# A minibinder at the sheet edge of a DUF1064 protein

The surface covered by this 92-residue minibinder consisted of an exposed strand edge, an adjoining patch of aromatic and aliphatic side chains, and the end of a helix. It belonged to a DUF1064 domain-containing protein from Pseudomonadota. All structures and binding effects described here were computed, and none was measured experimentally.

Target sequence: MKAGKQNKTEAAYEDSVLKPAMQAGEILWYRFEGVKLRLADNTFYTPDYAVMRADGAIEVHEVKGHWMDDARVKIKVAAEQYPFRFIAVKPLPKKRGGGWETEVFS

Starting binder: MEREISLEEGIEIAERMSPSLRKLYLRNLLQSAAQGFVARIDDDGIVKVRIRTAFRRSDGRIKGFDLEAYFDPDSDQAVFDVIRDVSEEELR

In silico complex, binder last:
């Protein structure tokens, strides 16, 4: 669970991927921590980004600089319960070409 | 505490939401209405809708369930909850 507002990695993803995708018409909108998903009694999961693609499909984008064990569990559990596309994105180091690596969980 | 609202009233409430919340809300409200569910609103102005949905599990089987979604114009947030399983027979 995050303490406070978006971190630098999340801001970089938003600036380099989400904003350009919206400007290009690939997504209709995005919202940092815009949805909250109940996974179990008193157990909630707030993904980093809620995203709506141009065709109306809803996606969850998790921005991960480093995976925590519980973060991977939550996205896997959520992907089994909700009809959204769940992906995680991880920044690649410059020596590997930079950019973002994507893992799909849905 | 909660009262039922018509689709027309539900659409009017969208005017109080941010553009992003409004889009998500209207998508869910319209789907809910098309499925025959009635939206509700509480004393705090939080709108609740129910959606019947299904998705393919990793083992290839189809699982259905009812989602409940809460939309709060003041906090500008949507909260989703799975409230029950839906049998394959109940899915069309």
């Amino acid at each position: 669970m995050k303490a406070g507002k978006q971190n630098k990695t999340e801001a970089a993803y938003e600036d380099s991927v989400l904003k350009p995708a919206m400007q290009a018409g690939e997504i209709l909108w995005y919202r940092f921590e815009g949805v909250k998903l109940r996974l179990a009694d008193n157990t909630f999961y707030t993904p980093d980004y809620a995203v709506m693609r141009a065709d109306g499909a809803i996606e969850v984008h998790e921005v991960k600089g480093h995976w925590m064990d519980d973060a991977r569990v939550k996205i896997k559990v959520a992907a089994e319960q909700y009809p959204f596309r769940f992906i995680a994105v991880k920044p690649l180091p410059k020596k590997r070409g930079g950019g973002w690596e994507t893992e799909v969980f849905s | 505490m909660e009262r039922e609202i018509s689709l027309e009233e539900g659409i009017e409430i969208a005017e109080r939401m941010s553009p992003s919340l409004r889009k998500l809300y209207l998508r869910n409200l319209l789907q809910s209405a098309a499925q025959g569910f009635v939206a509700r609103i509480d004393d705090d102005g939080i709108v609740k809708v129910r959606i019947r949905t299904a998705f393919r599990r990793s083992d290839g089987r189809i699982k259905g369930f009812d989602l409940e979604a809460y939309f709060d114009p003041d906090s500008d947030q949507a909260v989703f909850d799975v409230i029950r399983d839906v049998s394959e027979e109940e899915l069309r």

Initially, the binder's fifth strand paired with target K36 and R38, its second helix lay against target W29, and its third and fourth strands covered target E80 to P83. Each trial altered the parent, meaning the best design up to that point.

## The sheet face and its surroundings

Trial 1 combined K to L at position 63 with F to R at position 65. Binder K63 had no persistent contact, while F65 rested on target Q81. The variant scored far above the start and became the parent. L63 grazed target E80, R65 hydrogen-bonded to that residue's backbone, and binder Q77 gained contacts with target G34 and T46. Arginine may have suited the free carbonyls at the helix end, although neither substitution was tested alone.

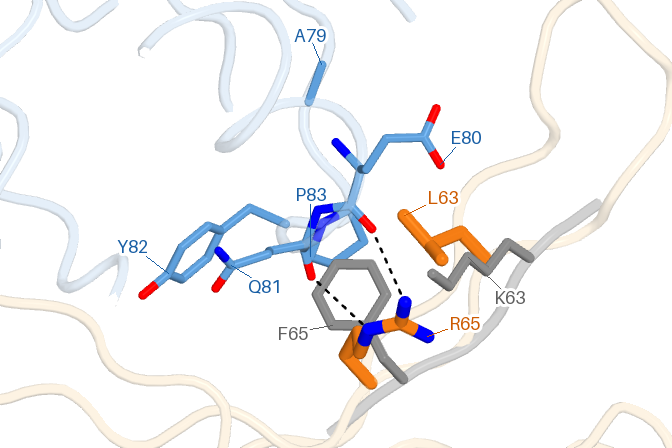
F to R at position 65 and K to L at position 63 near target E80 and Q81, with old side chains gray, new ones orange and target residues blue. Here and below, any dashes link polar atoms that lie close in one sampled model; the discussion ignores those that don't recur across predictions.

Trial 2 made F to L at position 55 and R to W at position 65, replacing residues that touched target P83 and the E80 backbone, respectively. Predicted binding was far worse. L55 scarcely reached P83, and W65 lay against it without the hydrogen bond. Either loss could have mattered.

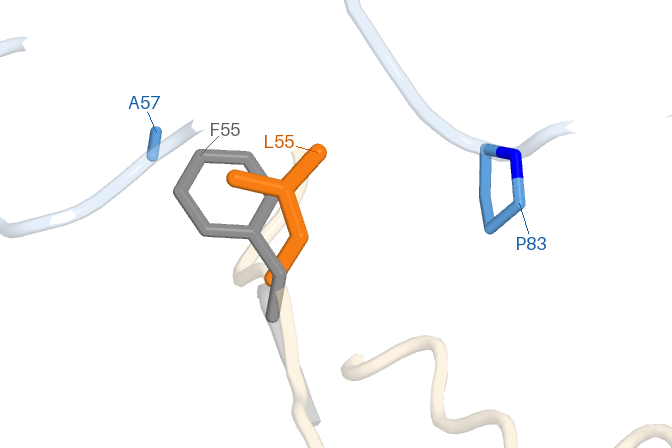
F to L at position 55, beside target A57 and P83.

In trial 3, R to Y at position 65 accompanied D to W at position 76. R65 had bonded to the target E80 backbone, and D76 had formed a salt bridge with target R31. The pair greatly underperformed the parent in silico. No reliable pose emerged, perhaps because two polar anchors had given way to bulky rings.

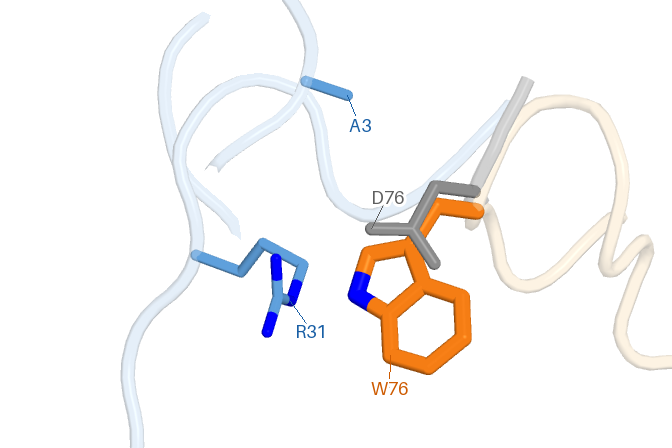
D to W at position 76, with target A3 and R31.

Trial 4 changed K to I at position 23, a helix site without lasting target contact in this parent. It scored about level and was not retained. Isoleucine likewise found no steady partner, which probably explained the indifference.

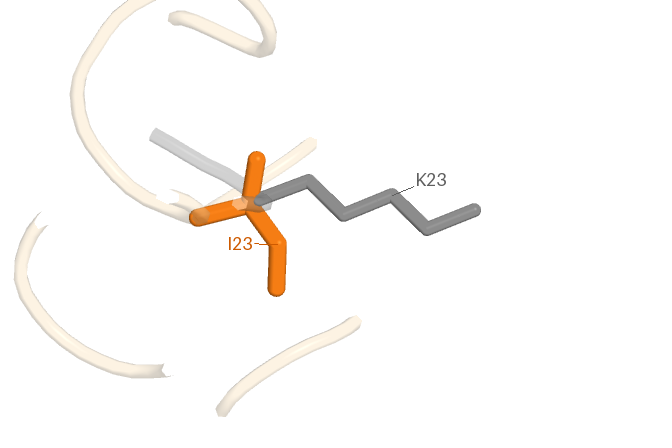
K to I at position 23, with no target residue near enough to show.

Trial 5 introduced A to K at position 78 and V to Y at position 82. Binder A78 had paired with the backbone of target G34 and K36, while V82 touched target Q81 and Y82. The substitutions were expected to reduce affinity sharply. Backbone pairing survived, but the binder shifted, its new tyrosine only skimmed target R38 and Y82, and its Q77 lost the bond to target T46. The larger side chains may have fitted poorly along the paired strand.

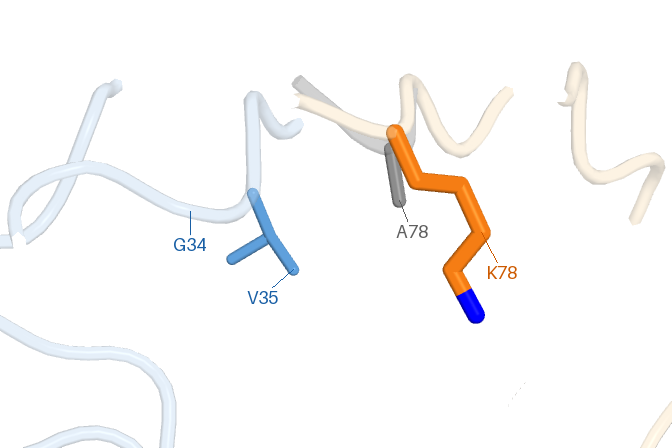
A to K at position 78, next to target G34 and V35.

## Around target P83

Trial 6 tested L to A at position 67, where leucine had leaned on target Y82 and P83. The variant scored below the parent. Alanine, apparently too short, made no sustained contact, and new interactions from binder R65 and V82 did not compensate.

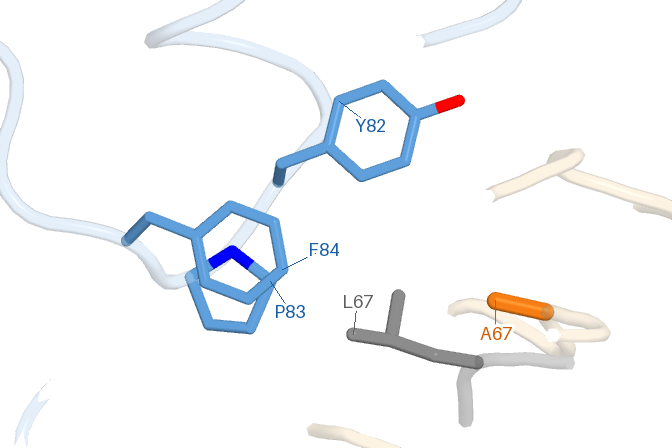
L to A at position 67, facing target Y82, P83 and F84.

Trial 7 replaced the same leucine over target Y82 and P83, with L to E at position 67. This design was predicted to bind better and became the parent. Glutamate lightly touched target Y82, P83 and F84. Binder S20 gained contacts with target W29 and R31, and binder Q77 exchanged target T46 for V35. Glutamate may have preserved the reach that alanine lacked while letting the binder settle differently.

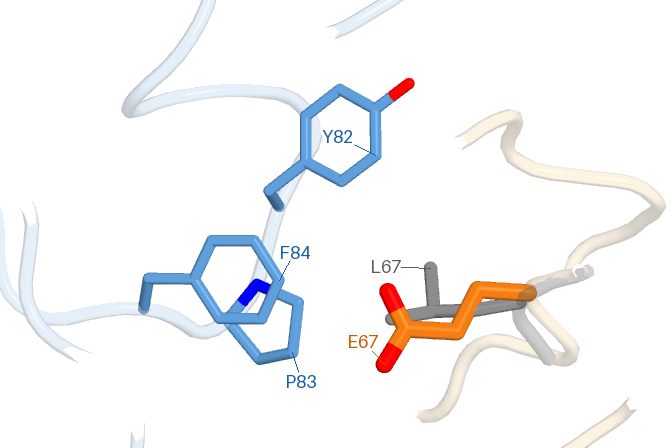
L to E at position 67, facing target Y82, P83 and F84.

Trial 8 paired T to Y at position 53 with D to E at position 76. T53 had sat against target P83, and D76 was salt-bridged to target R31. The design scored far below the parent. Y53 still met P83, but E76 lost the bridge and only brushed target G34. Despite some gains elsewhere, binder S20, K23 and R65 each lost an interaction, suggesting that added bulk or length had unsettled the fit.

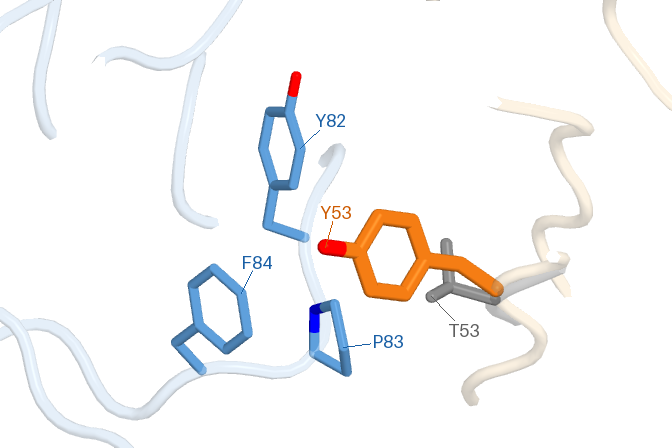
T to Y at position 53, near target Y82, P83 and F84.

## The hydrophobic patch and the strand edge

Trial 9 made L to Q at position 24 and R to N at position 57. L24 had covered target W29 and M52, whereas R57 just reached target E80. Binding was predicted to be much worse, and the binder could not be placed with confidence. A polar amide on the hydrophobic patch was a plausible cause, though its effect was not isolated.

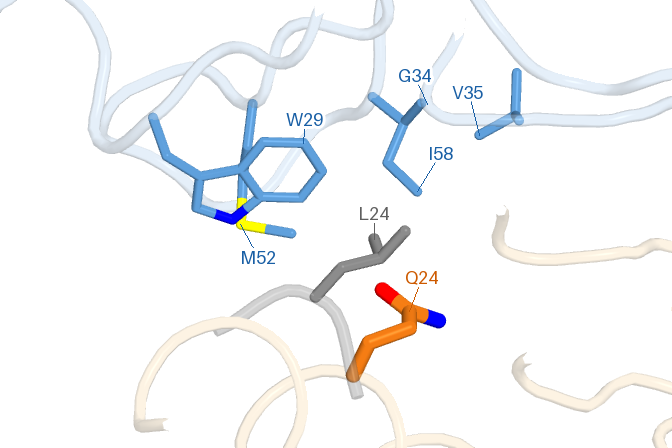
L to Q at position 24, among target W29, M52 and I58.

In trial 10, V to W at position 79 replaced a valine lying against target K36. The variant heavily underperformed in silico and had no dependable pose. The indole was probably too large to sit beside the paired strands.

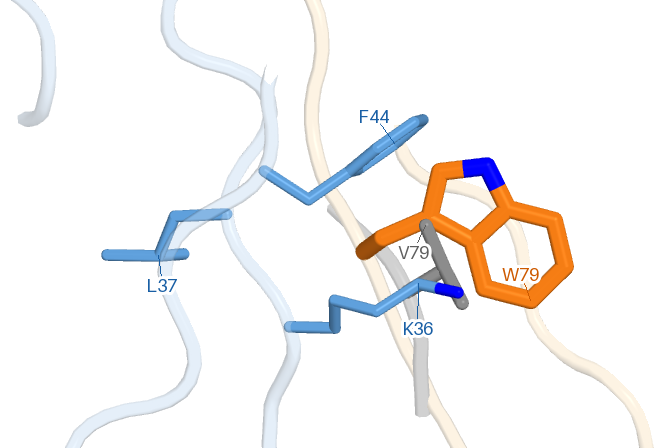
V to W at position 79, beside target K36, L37 and F44.

Trial 11 changed R to V at position 27. Arginine had stretched across target M52 and I58 and hydrogen-bonded to the G56 backbone. The substitution was expected to reduce affinity. Valine kept only the M52 contact, presumably lacking both the reach and a side-chain donor.

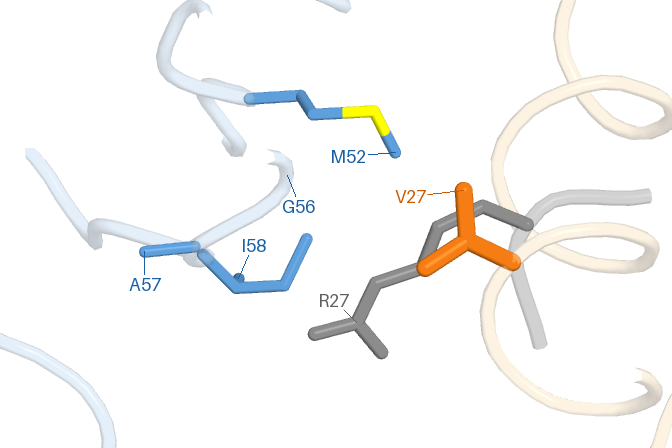
R to V at position 27, with target M52, G56 and I58.

Trial 12 joined L to I at position 24 with R to H at position 65. In this parent, L24 touched target W29 and M52, and R65 bonded to the target Q81 backbone. The pair scored below the parent. I24 kept W29 but traded M52 for target I58, while H65 retained the bond and rested on Q81. Polar contacts also appeared elsewhere, so the contacts did not readily explain the decline.

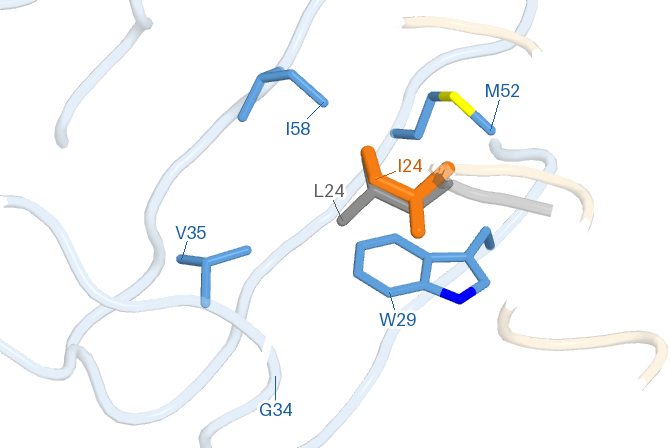
L to I at position 24, among target W29, M52 and I58.

## The pairing strand, its loop and the binder helix

Trial 13 made D to N at position 74, a loop residue with no stable target partner. It far outperformed the parent in silico and was carried forward. Asparagine had no such partner either, and the salt bridge from binder D76 to target R31 disappeared. Removing a negative charge may have helped, but the contacts left the gain unexplained.

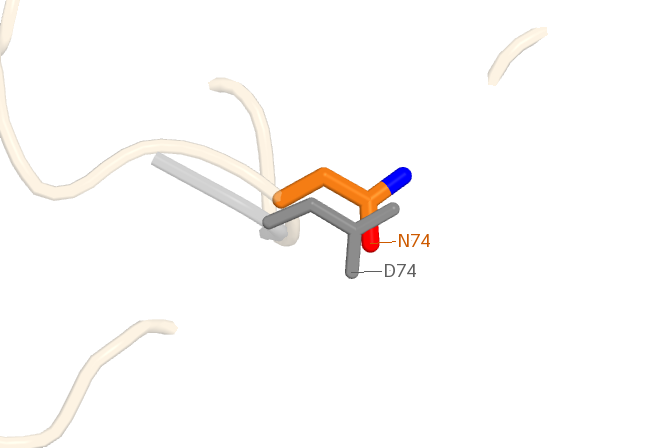
D to N at position 74, with no target residue near enough to show.

Trial 14 introduced F to E at position 80. The ring had nestled among target V35, L37, Y82 and F84, while its backbone bonded to target K36, R38 and Y82. A large loss of affinity was predicted, with no trustworthy pose. Burying a carboxylate in that hydrophobic pocket was probably too costly.

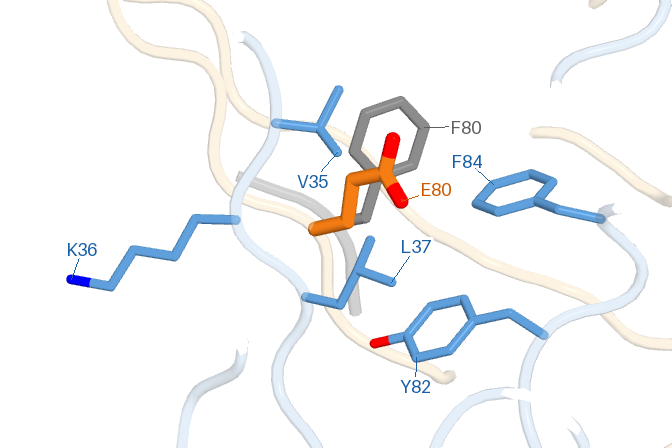
F to E at position 80, among target V35, L37, Y82 and F84.

Trial 15 combined R to E at position 27 with R to W at position 57. R27 had contacted target M52, I58 and G56, and R57 now bonded to the target A79 backbone and formed a salt bridge with E80. The variant scored far below the parent. E27 touched only M52, and W57 merely lay against E80. Losing the polar interactions of both arginines was a likely reason.

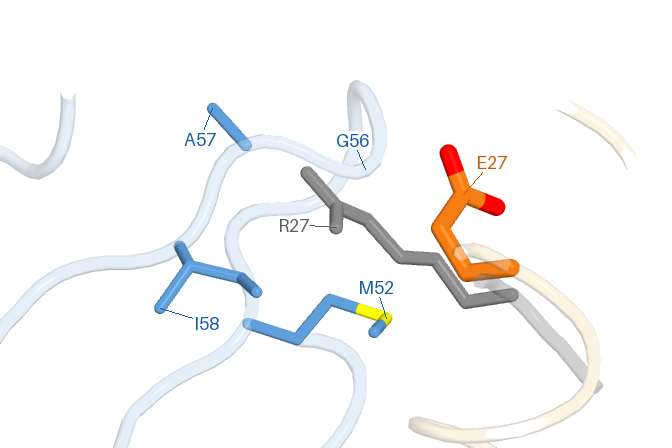
R to E at position 27, with target M52, G56 and I58.

Trial 16 made E to S at position 2, which had no regular target contact, and A to W at position 78, which paired with target G34 and K36. The design was predicted to bind far worse and yielded no convincing pose. Crowding at the strand edge seemed the likelier cause, though the substitutions were not separated.

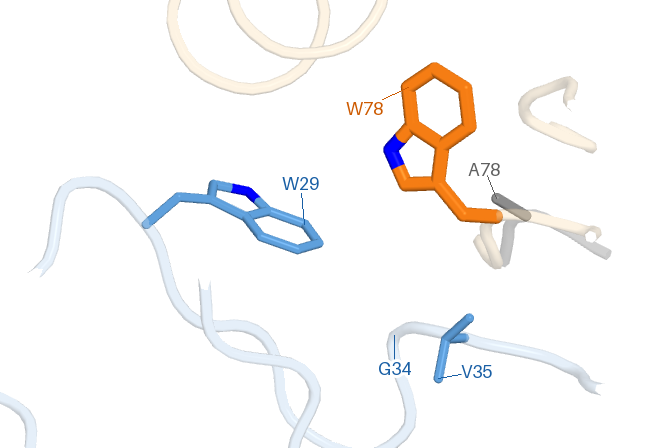
A to W at position 78, near target W29, G34 and V35.

Trial 17 coupled K to I at position 23 with N to L at position 28. Here K23 touched target W29 and bonded to the backbone of target L28, while binder N28 lacked a steady partner. The pair was expected to enhance affinity and was kept. I23 stayed on W29, and the new leucine grazed target M52 and I58. Binder F80 gained target I58, binder R27 exchanged target G56 and I58 for target L28, and binder L24 left M52. Broader hydrophobic coverage may have helped. The neutral result of trial 4 pointed toward position 28, but came from a different parent.

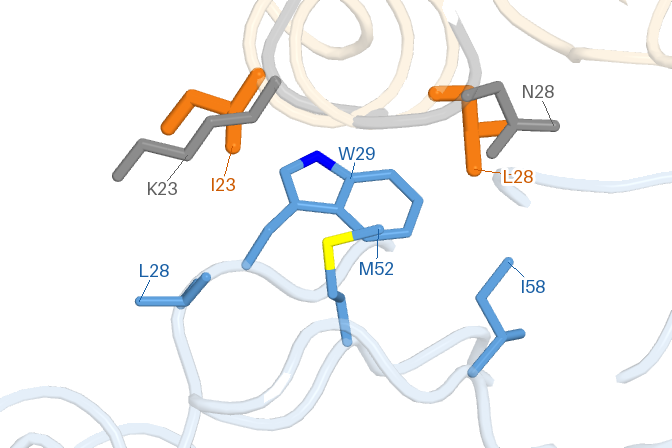
K to I at position 23 and N to L at position 28, near target L28, W29, M52 and I58.

## The interface as a whole

The best design came from trial 17 and scored far above the start, with a confidently predicted interface. It carried I23, L28, L63, R65, E67 and N74.

Its sequence was: MEREISLEEGIEIAERMSPSLRILYLRLLLQSAAQGFVARIDDDGIVKVRIRTAFRRSDGRILGRDEEAYFDPNSDQAVFDVIRDVSEEELR

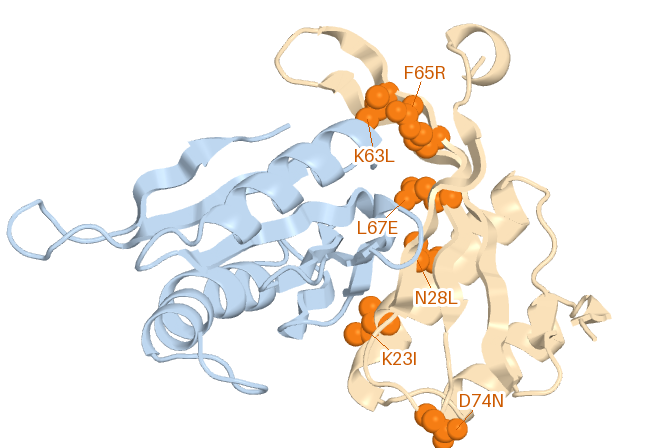
The whole complex, with the target pale blue, the binder pale orange and side chains differing from the start as orange spheres.

The predictions favored a binder strand paired with target G34, K36 and R38, with compact side chains at binder positions 78, 79 and 82 and phenylalanine at 80 filling the hydrophobic pocket. On the binder helix, they favored nonpolar residues at 23, 24 and 28 facing target W29, M52 and I58, together with a long arginine at 27. Near the target's helix end, the preferred designs had arginines at binder positions 57 and 65, while binder T53, F55 and E67 covered target P83. In the binder loop, asparagine was favored at 74, and aspartate remained at 76.

The changes to avoid, by these predictions, were bulky additions along the pairing strand, an acid in place of binder F80, and short side chains at binder positions 27 or 67. The evidence was most direct at positions 27, 67, 74, 79 and 80, where single substitutions changed the outcome.